# A nanobody against a flavodoxin-like protein

## The starting design and how it sat

The starting design was a nanobody (VHH) placed against a bacterial flavodoxin-like domain-containing protein, across a helix, a loop and the neighbouring strands. All structures and binding changes described here were predicted by computation, and none was measured.

Target sequence: MKVLIIYHSEHHGNTEKIAKVISSALDAELIKSQNIDIDNVDQYDLIGFGSGIYHGSFHQDVHSFIDTLPEQVGKKSFVFSTTGSKAYSARAHETFKSKLKEKGFEVIGEFSCLGFDTALSSEGINKGRPNAEDLKAAKEFAKGLKYL

Starting design: EVQLVESGGGLVQPGGSLRLSCAASGFTISDYFMSWVRQAPGKGLEWIGRISKRGNTYYNPSLKSLVTISRDNSKNTLYLQMNSLRAEDTATYYCAKTDYGLLSFKPQRSDFDYWGQGTTVTVSS

Residues are numbered sequentially along each chain, without an antibody numbering scheme.

The binder's CDR3 ran from the target's helix to the strand containing Leu30. Binder residues Asp99, Tyr100 and Gly101 met the helix at Ser24, Lys20 and Ser23, respectively, while the backbones of Gly101 and Leu103 hydrogen-bonded to the backbone of target Leu30. Phe33 of CDR1 and Ser52, Lys53 and Arg54 of CDR2 surrounded target Asp27. Nearby, binder Arg50 formed a salt bridge with target Glu29, and binder Asn56 and Tyr58 lay against target Lys2.

Each trial applied its replacements to the best design so far, called the reference, and was compared with it.

## The Asp27 loop and the adjoining strand

Trial 1 made the replacement R54G in CDR2. Arg54 had formed a salt bridge and a backbone hydrogen bond with target Asp27, and had bonded to the backbone of target Leu26, while lying near target Lys146. The variant was predicted to be affinity-enhancing and became the reference. Gly54 kept the backbone bond to Asp27, and binder Lys53 now rested against that aspartate too. Removing a positive charge near Lys146 may have outweighed the lost salt bridge, or glycine may have let the turn settle more comfortably.

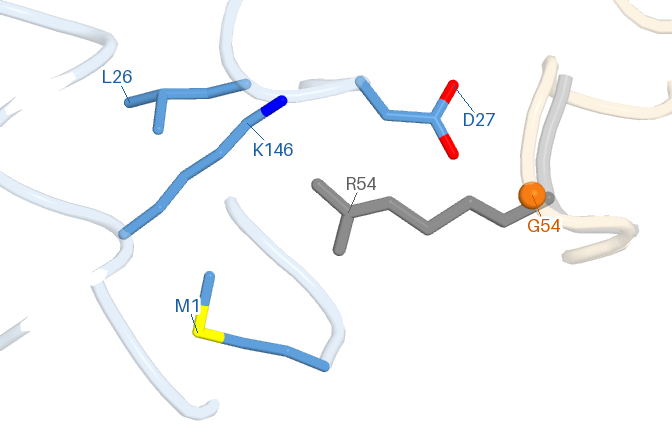
R54G is shown with the old side chain in gray, the new residue in orange, and target Met1, Leu26, Asp27 and Lys146 in blue. Each close-up shows one of several predicted models, with close polar atoms joined by dashes; a bond that most other predictions lack is treated as absent in the text.

Trial 2 combined S52V in CDR2 with L103I in CDR3. Ser52 had hydrogen-bonded to target Asp27, and Leu103 had touched target Ile31 besides pairing with the Leu30 backbone. Judged against the reference, the variant's predicted hold was firmer, and both replacements were carried forward with R54G. Val52 lay against Asp27, Ile103 kept the backbone bond while contacting target Glu29, Leu30 and Ile31, and binder Phe33 gained contact with target Ser24. Isoleucine branches close to the backbone and favors extended conformations, which plausibly suited this strand, although the contributions of the two replacements could not be separated.

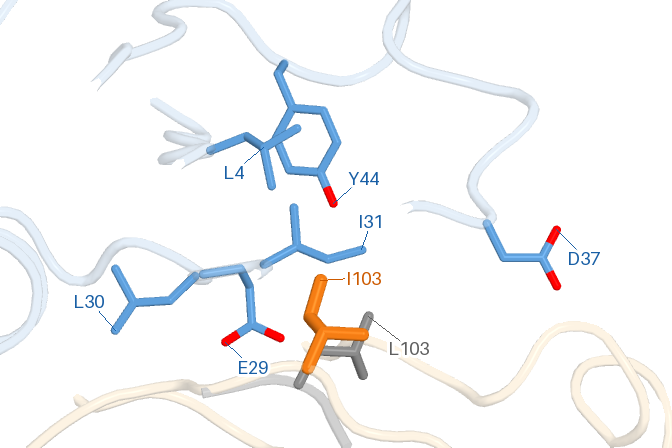
L103I is shown among target Leu4, Glu29, Leu30, Ile31, Asp37 and Tyr44.

## CDR3 between helix and strand

Trial 3 tested G101L. Through its backbone alone, Gly101 had linked target Ser23 in the helix with Leu30 in the strand. The variant's modelled grip loosened greatly, and the reference stayed. No reliable placement on the target emerged. Glycine has no side chain and permits unusual backbone angles, so leucine may have crowded the site or strained the loop.

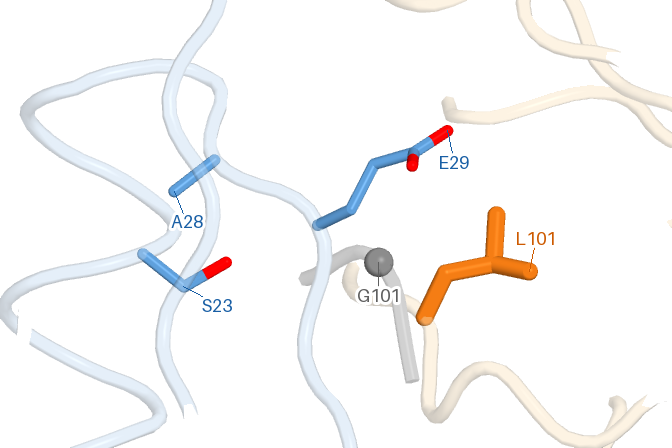
G101L is shown beside target Ser23, Ala28 and Glu29.

Trial 4 paired G101H with I103S, changing the bridging glycine and the isoleucine that lay along target Glu29 to Ile31. With these replacements, the computed complex seemed far more loosely bound, and neither was kept. The binding arrangement was too uncertain to yield contacts. Histidine added bulk where there had been none and serine removed nonpolar surface, so either could have been responsible.

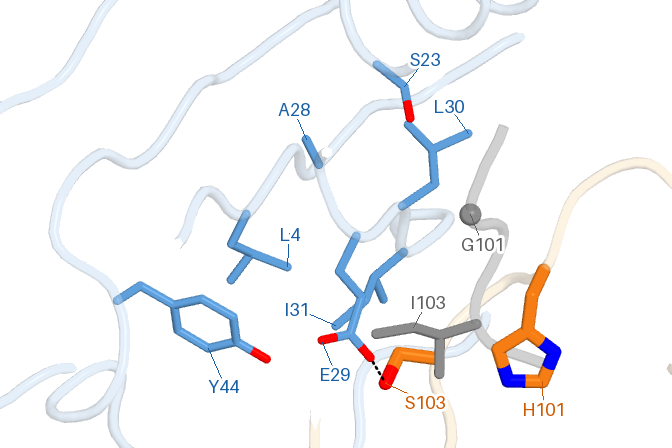
G101H and I103S are shown with target Ser23, Ala28, Glu29, Leu30 and Ile31.

Trial 5 joined F33L in CDR1 to L102I in CDR3. Phe33 had touched target Ser24 and Asp27, and Leu102 had touched target Leu30. Next to the reference, the variant was predicted to bind far worse and was set aside. It could not be positioned with confidence. Both replacements preserved hydrophobic character, which suggested that shape mattered at one or both sites.

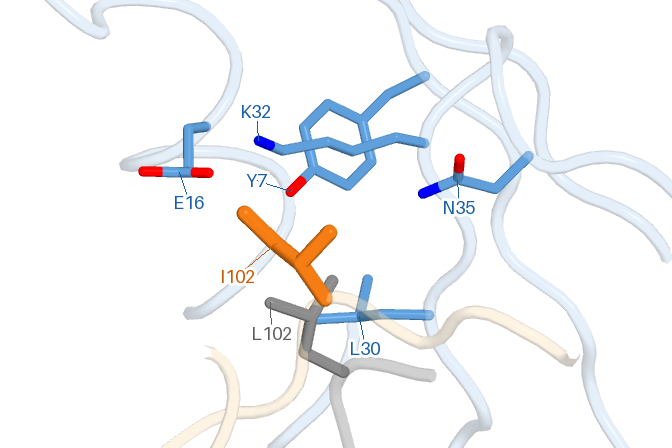
L102I is shown near target Tyr7, Glu16, Leu30, Lys32 and Asn35.

Trial 6 introduced Y100Q in CDR3, where the tyrosine had spanned target Lys20 and Leu30. With this replacement engineered in, the target was expected to find the binder a much looser partner, so tyrosine stayed. Gln100 touched only Lys20. Binder Phe33 lost its contacts with Ser24 and Asp27, and binder Lys53 lost its bond to the Ser24 backbone, although binder residues 57 to 59 gained hydrogen bonds to target Lys2, Val3 and Gln43. The broad aromatic ring had probably helped seat the binder across helix and strand together.

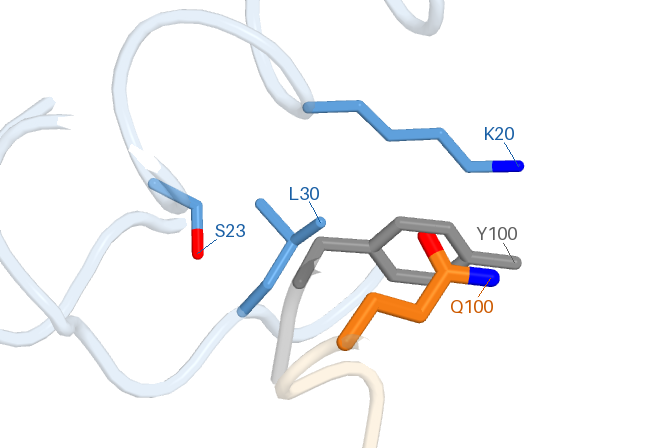
Y100Q is shown with target Lys20, Ser23 and Leu30.

## The Leu30 strand and its surroundings

Trial 7 combined G54N with I103D. Gly54 had made a backbone bond to target Asp27, and Ile103 had followed the target strand from Glu29 to Ile31. The prediction classed the variant as affinity-lowering, and it was dropped. Asn54 added a hydrogen bond to Asp27, but Asp103 left the strand for target Asn35. Binder residues 101 and 103 lost their backbone bonds to Leu30, and Leu102 lost its contact there, while binder Phe105 reached target Asp37. A carboxylate likely fitted poorly beside acidic Glu29 and nonpolar Ile31, though its effect was not isolated.

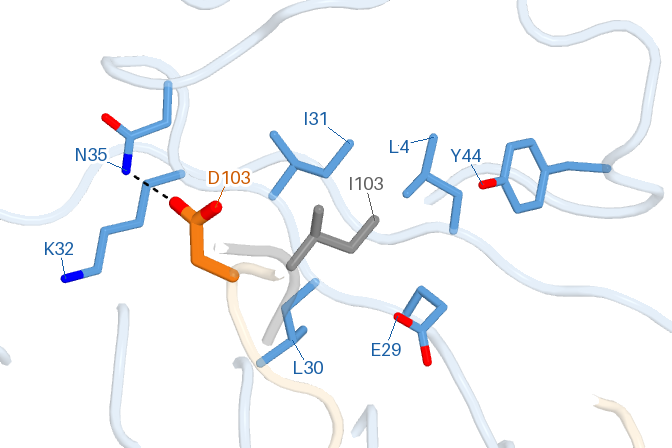
I103D is shown with target Glu29, Leu30, Ile31, Lys32 and Asn35.

Trial 8 made Y58D in CDR2 together with L102I. Tyr58 had rested against target Lys2, Glu29 and Tyr44, and Leu102 against target Leu30. The predicted grip loosened sharply, leaving the reference unchanged, and no trustworthy bound structure resulted. Aspartate would have removed the ring and placed a negative charge near Glu29. However, L102I had also been present in trial 5 and might have contributed to both losses.

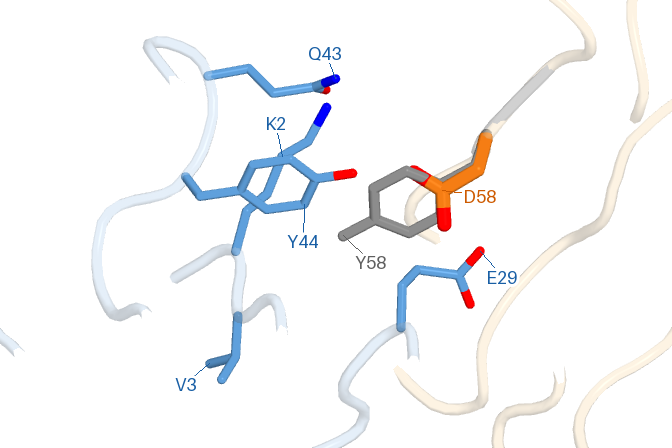
Y58D, laid onto the earlier design's pose, is shown with target Lys2, Val3, Glu29, Gln43 and Tyr44.

Trial 9 tested G101V at the glycine bonded to target Ser23 and Leu30. With valine there, the modelled complex seemed much more loosely bound, and glycine was retained. The variant's position on the target remained unresolved. Since valine is smaller than leucine, this second isolated replacement strengthened the inference that the site had little tolerance for a side chain.

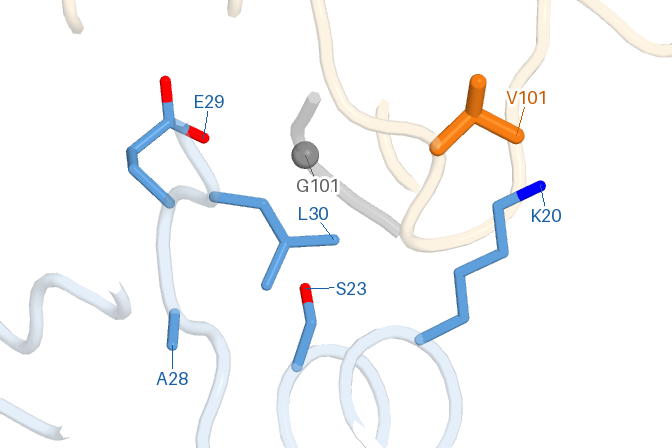
G101V, laid onto the earlier design's pose, is shown with target Lys20, Ser23, Ala28, Glu29 and Leu30.

Trial 10 paired F33K with I103F. Phe33 had lain over target Ser24 and Asp27, and Ile103 along target Glu29 to Ile31. Compared with the reference, the variant bound far worse in the prediction and was not adopted. There was no dependable structure to inspect. Any attraction between the new lysine and Asp27 was apparently insufficient, and either the lost ring at 33 or the added bulk at 103 could have disturbed the fit.

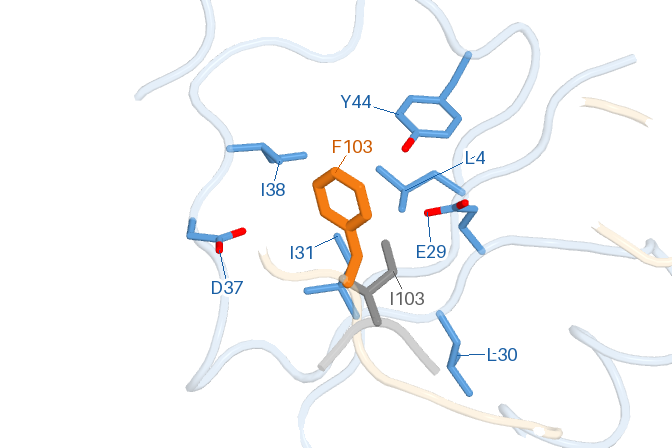
I103F is shown among target Leu4, Glu29, Leu30, Ile31, Ile38 and Tyr44.

Trial 11 combined I29F in CDR1 with I103L, which restored the starting leucine. Binder Ile29 had made no consistent contact with the target, whereas Ile103 had touched target Glu29, Leu30 and Ile31. Once these were built in, the binder was expected to be a looser partner, and the reference stood. Phe29 likewise made no lasting contact. Leu103 kept the Leu30 backbone bond but leaned only on Ile31, while binder Thr57 and Phe105 gained contacts with target Lys2 and Asp37, respectively. This agreed with trial 2 in suggesting a preference for isoleucine, although Phe29 could have acted within the binder.

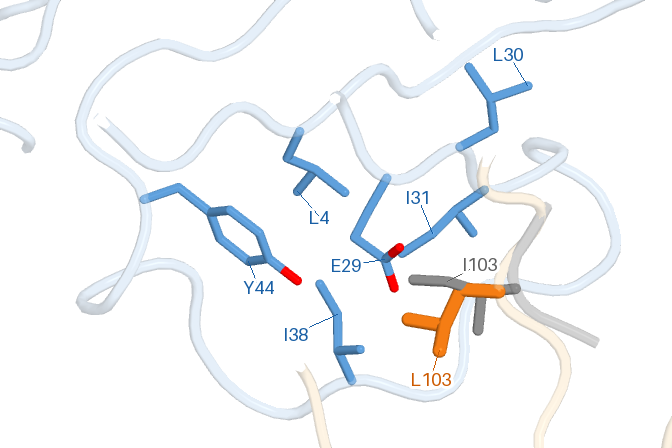
I103L is shown beside target Leu4, Glu29, Leu30, Ile31, Ile38 and Tyr44.

## CDR2 and CDR3 across the site

Trial 12 joined Y58F to G101F. Tyr58 had contacted target Lys2, Glu29 and Tyr44, and Gly101 had bonded to target Ser23 and Leu30. The variant was computed to be strongly affinity-lowering and was discarded. No convincing docked arrangement was found. Given trials 3 and 9, a ring at 101 could have sufficed to explain the loss, so little was learned about the hydroxyl of Tyr58.

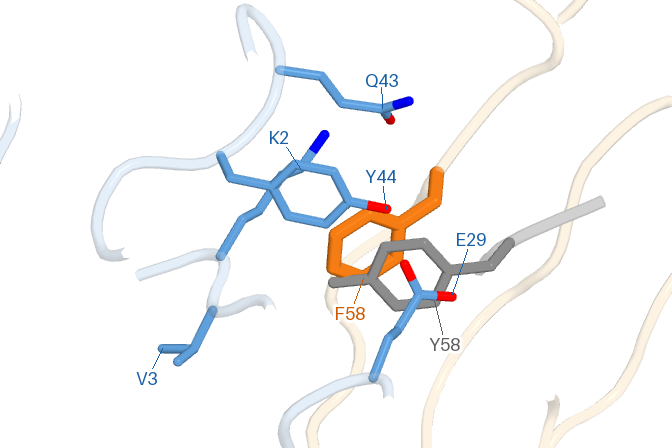
Y58F is shown with target Lys2, Val3, Glu29, Gln43 and Tyr44.

Trial 13 made K53Q and N56Y, both in CDR2. Lys53 had hydrogen-bonded to the side chain and backbone of target Ser24 and engaged Asp27, while Asn56 had touched target Lys2. Against the reference, the variant's predicted hold was much looser, and neither replacement was retained. Gln53 lost the bond to the Ser24 side chain and gained one to Asp27. Tyr56 still touched Lys2 and also reached target Met1, bonding to its backbone. These contacts did not readily explain so large a loss, though removing a positive charge near Asp27 may have contributed.

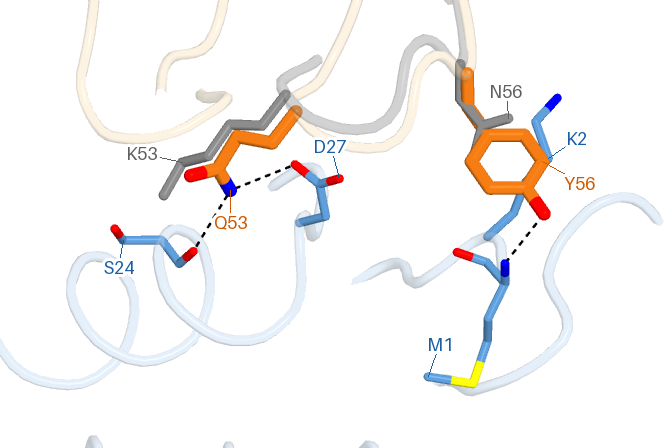
K53Q and N56Y are shown with target Met1, Lys2, Ser24 and Asp27.

Trial 14 introduced L102P in CDR3, where leucine had rested on target Leu30. The computed grip loosened greatly, so leucine remained. Pro102 only grazed Leu30, and binder Ile103 lost contact with target Ile31. Proline's short reach and constrained backbone probably disturbed the way this segment followed the strand.

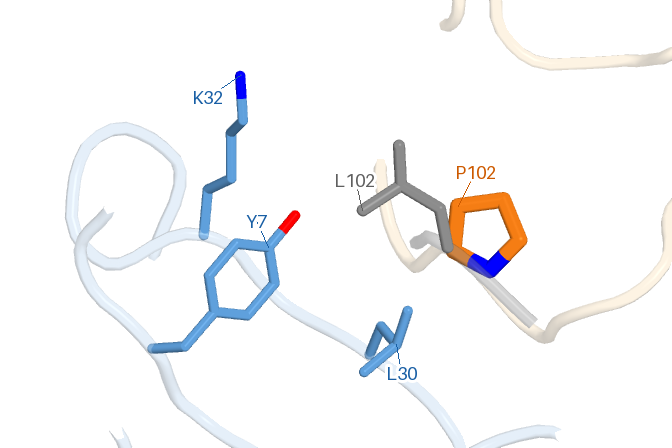
L102P is shown near target Tyr7, Leu30 and Lys32.

Trial 15 combined K53S with Y58I in CDR2. Lys53 had engaged target Ser24 and Asp27, and Tyr58 had covered target Lys2, Glu29 and Tyr44. With this pair, the predicted complex seemed far more loosely bound, and the reference was kept. The binding geometry was left uncertain. Serine lacked lysine's reach and charge, and isoleucine lacked tyrosine's flat face, so either might have been costly.

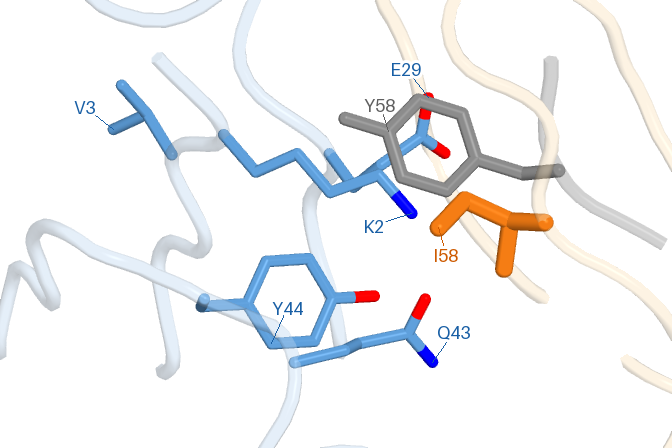
Y58I is shown with target Lys2, Val3, Glu29, Gln43 and Tyr44.

Trial 16 tested Y100V at the CDR3 tyrosine that lay across target Lys20 and Leu30. Next to the reference, the variant was predicted to bind much worse and was not kept. Val100 touched only Leu30, and binder Asp99 and Gly101 lost their backbone bonds to target Ser24 and Ser23. New contacts with target Lys2, Val3 and Asp37 did not compensate. Glutamine had kept only the helix contact and valine only the strand contact, which suggested that tyrosine's value lay in reaching both.

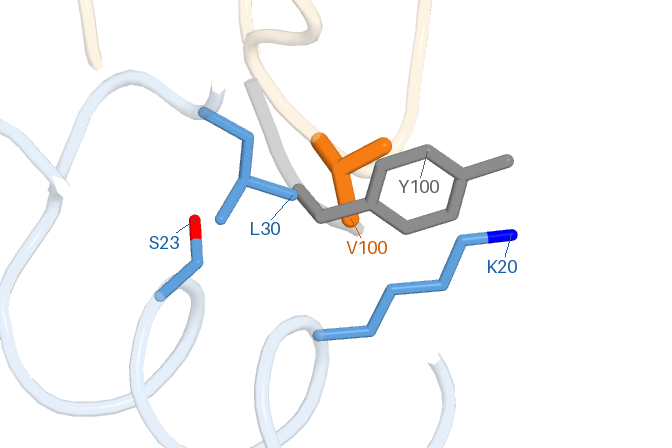
Y100V is shown with target Lys20, Ser23 and Leu30.

## The interface as a whole

The best design was the one from trial 2, carrying R54G, S52V and L103I. It was predicted to bind far better than the starting design, and its interface was modelled with confidence.

Final design: EVQLVESGGGLVQPGGSLRLSCAASGFTISDYFMSWVRQAPGKGLEWIGRIVKGGNTYYNPSLKSLVTISRDNSKNTLYLQMNSLRAEDTATYYCAKTDYGLISFKPQRSDFDYWGQGTTVTVSS

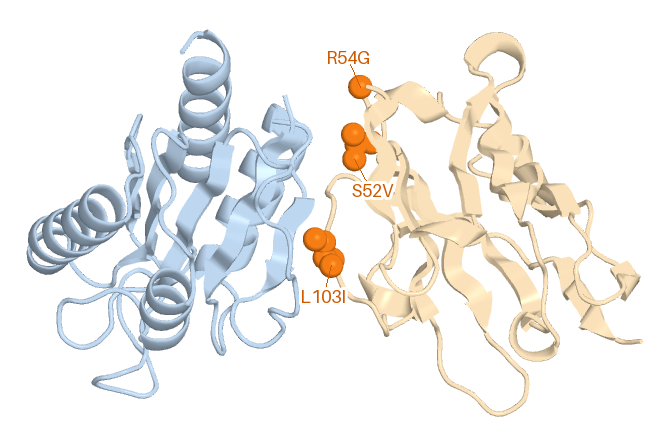
The whole final complex is shown with the target in pale blue, the binder in pale orange and the side chains that differ from the start as orange spheres.

The predictions favored a CDR3 that joined the target's helix to the Leu30 strand and paired with that strand's backbone. This meant a broad aromatic side chain at binder position 100, glycine at 101, leucine at 102 and, on evidence from paired replacements, a nonpolar, beta-branched isoleucine at 103. Around target Asp27, they favored glycine over arginine at binder position 54 and accommodated valine at 52. They also supported keeping the rings of binder Phe33 and Tyr58 and the long, positive Lys53, although none of these was changed alone. The binder's Arg50 salt bridge went untested.

The predictions disfavored added bulk at 101, proline at 102, smaller side chains at 100 and probably polar or bulky ones at 103. New hydrogen bonds at the edges of the site did not make up for a poorer fit against the helix and strand.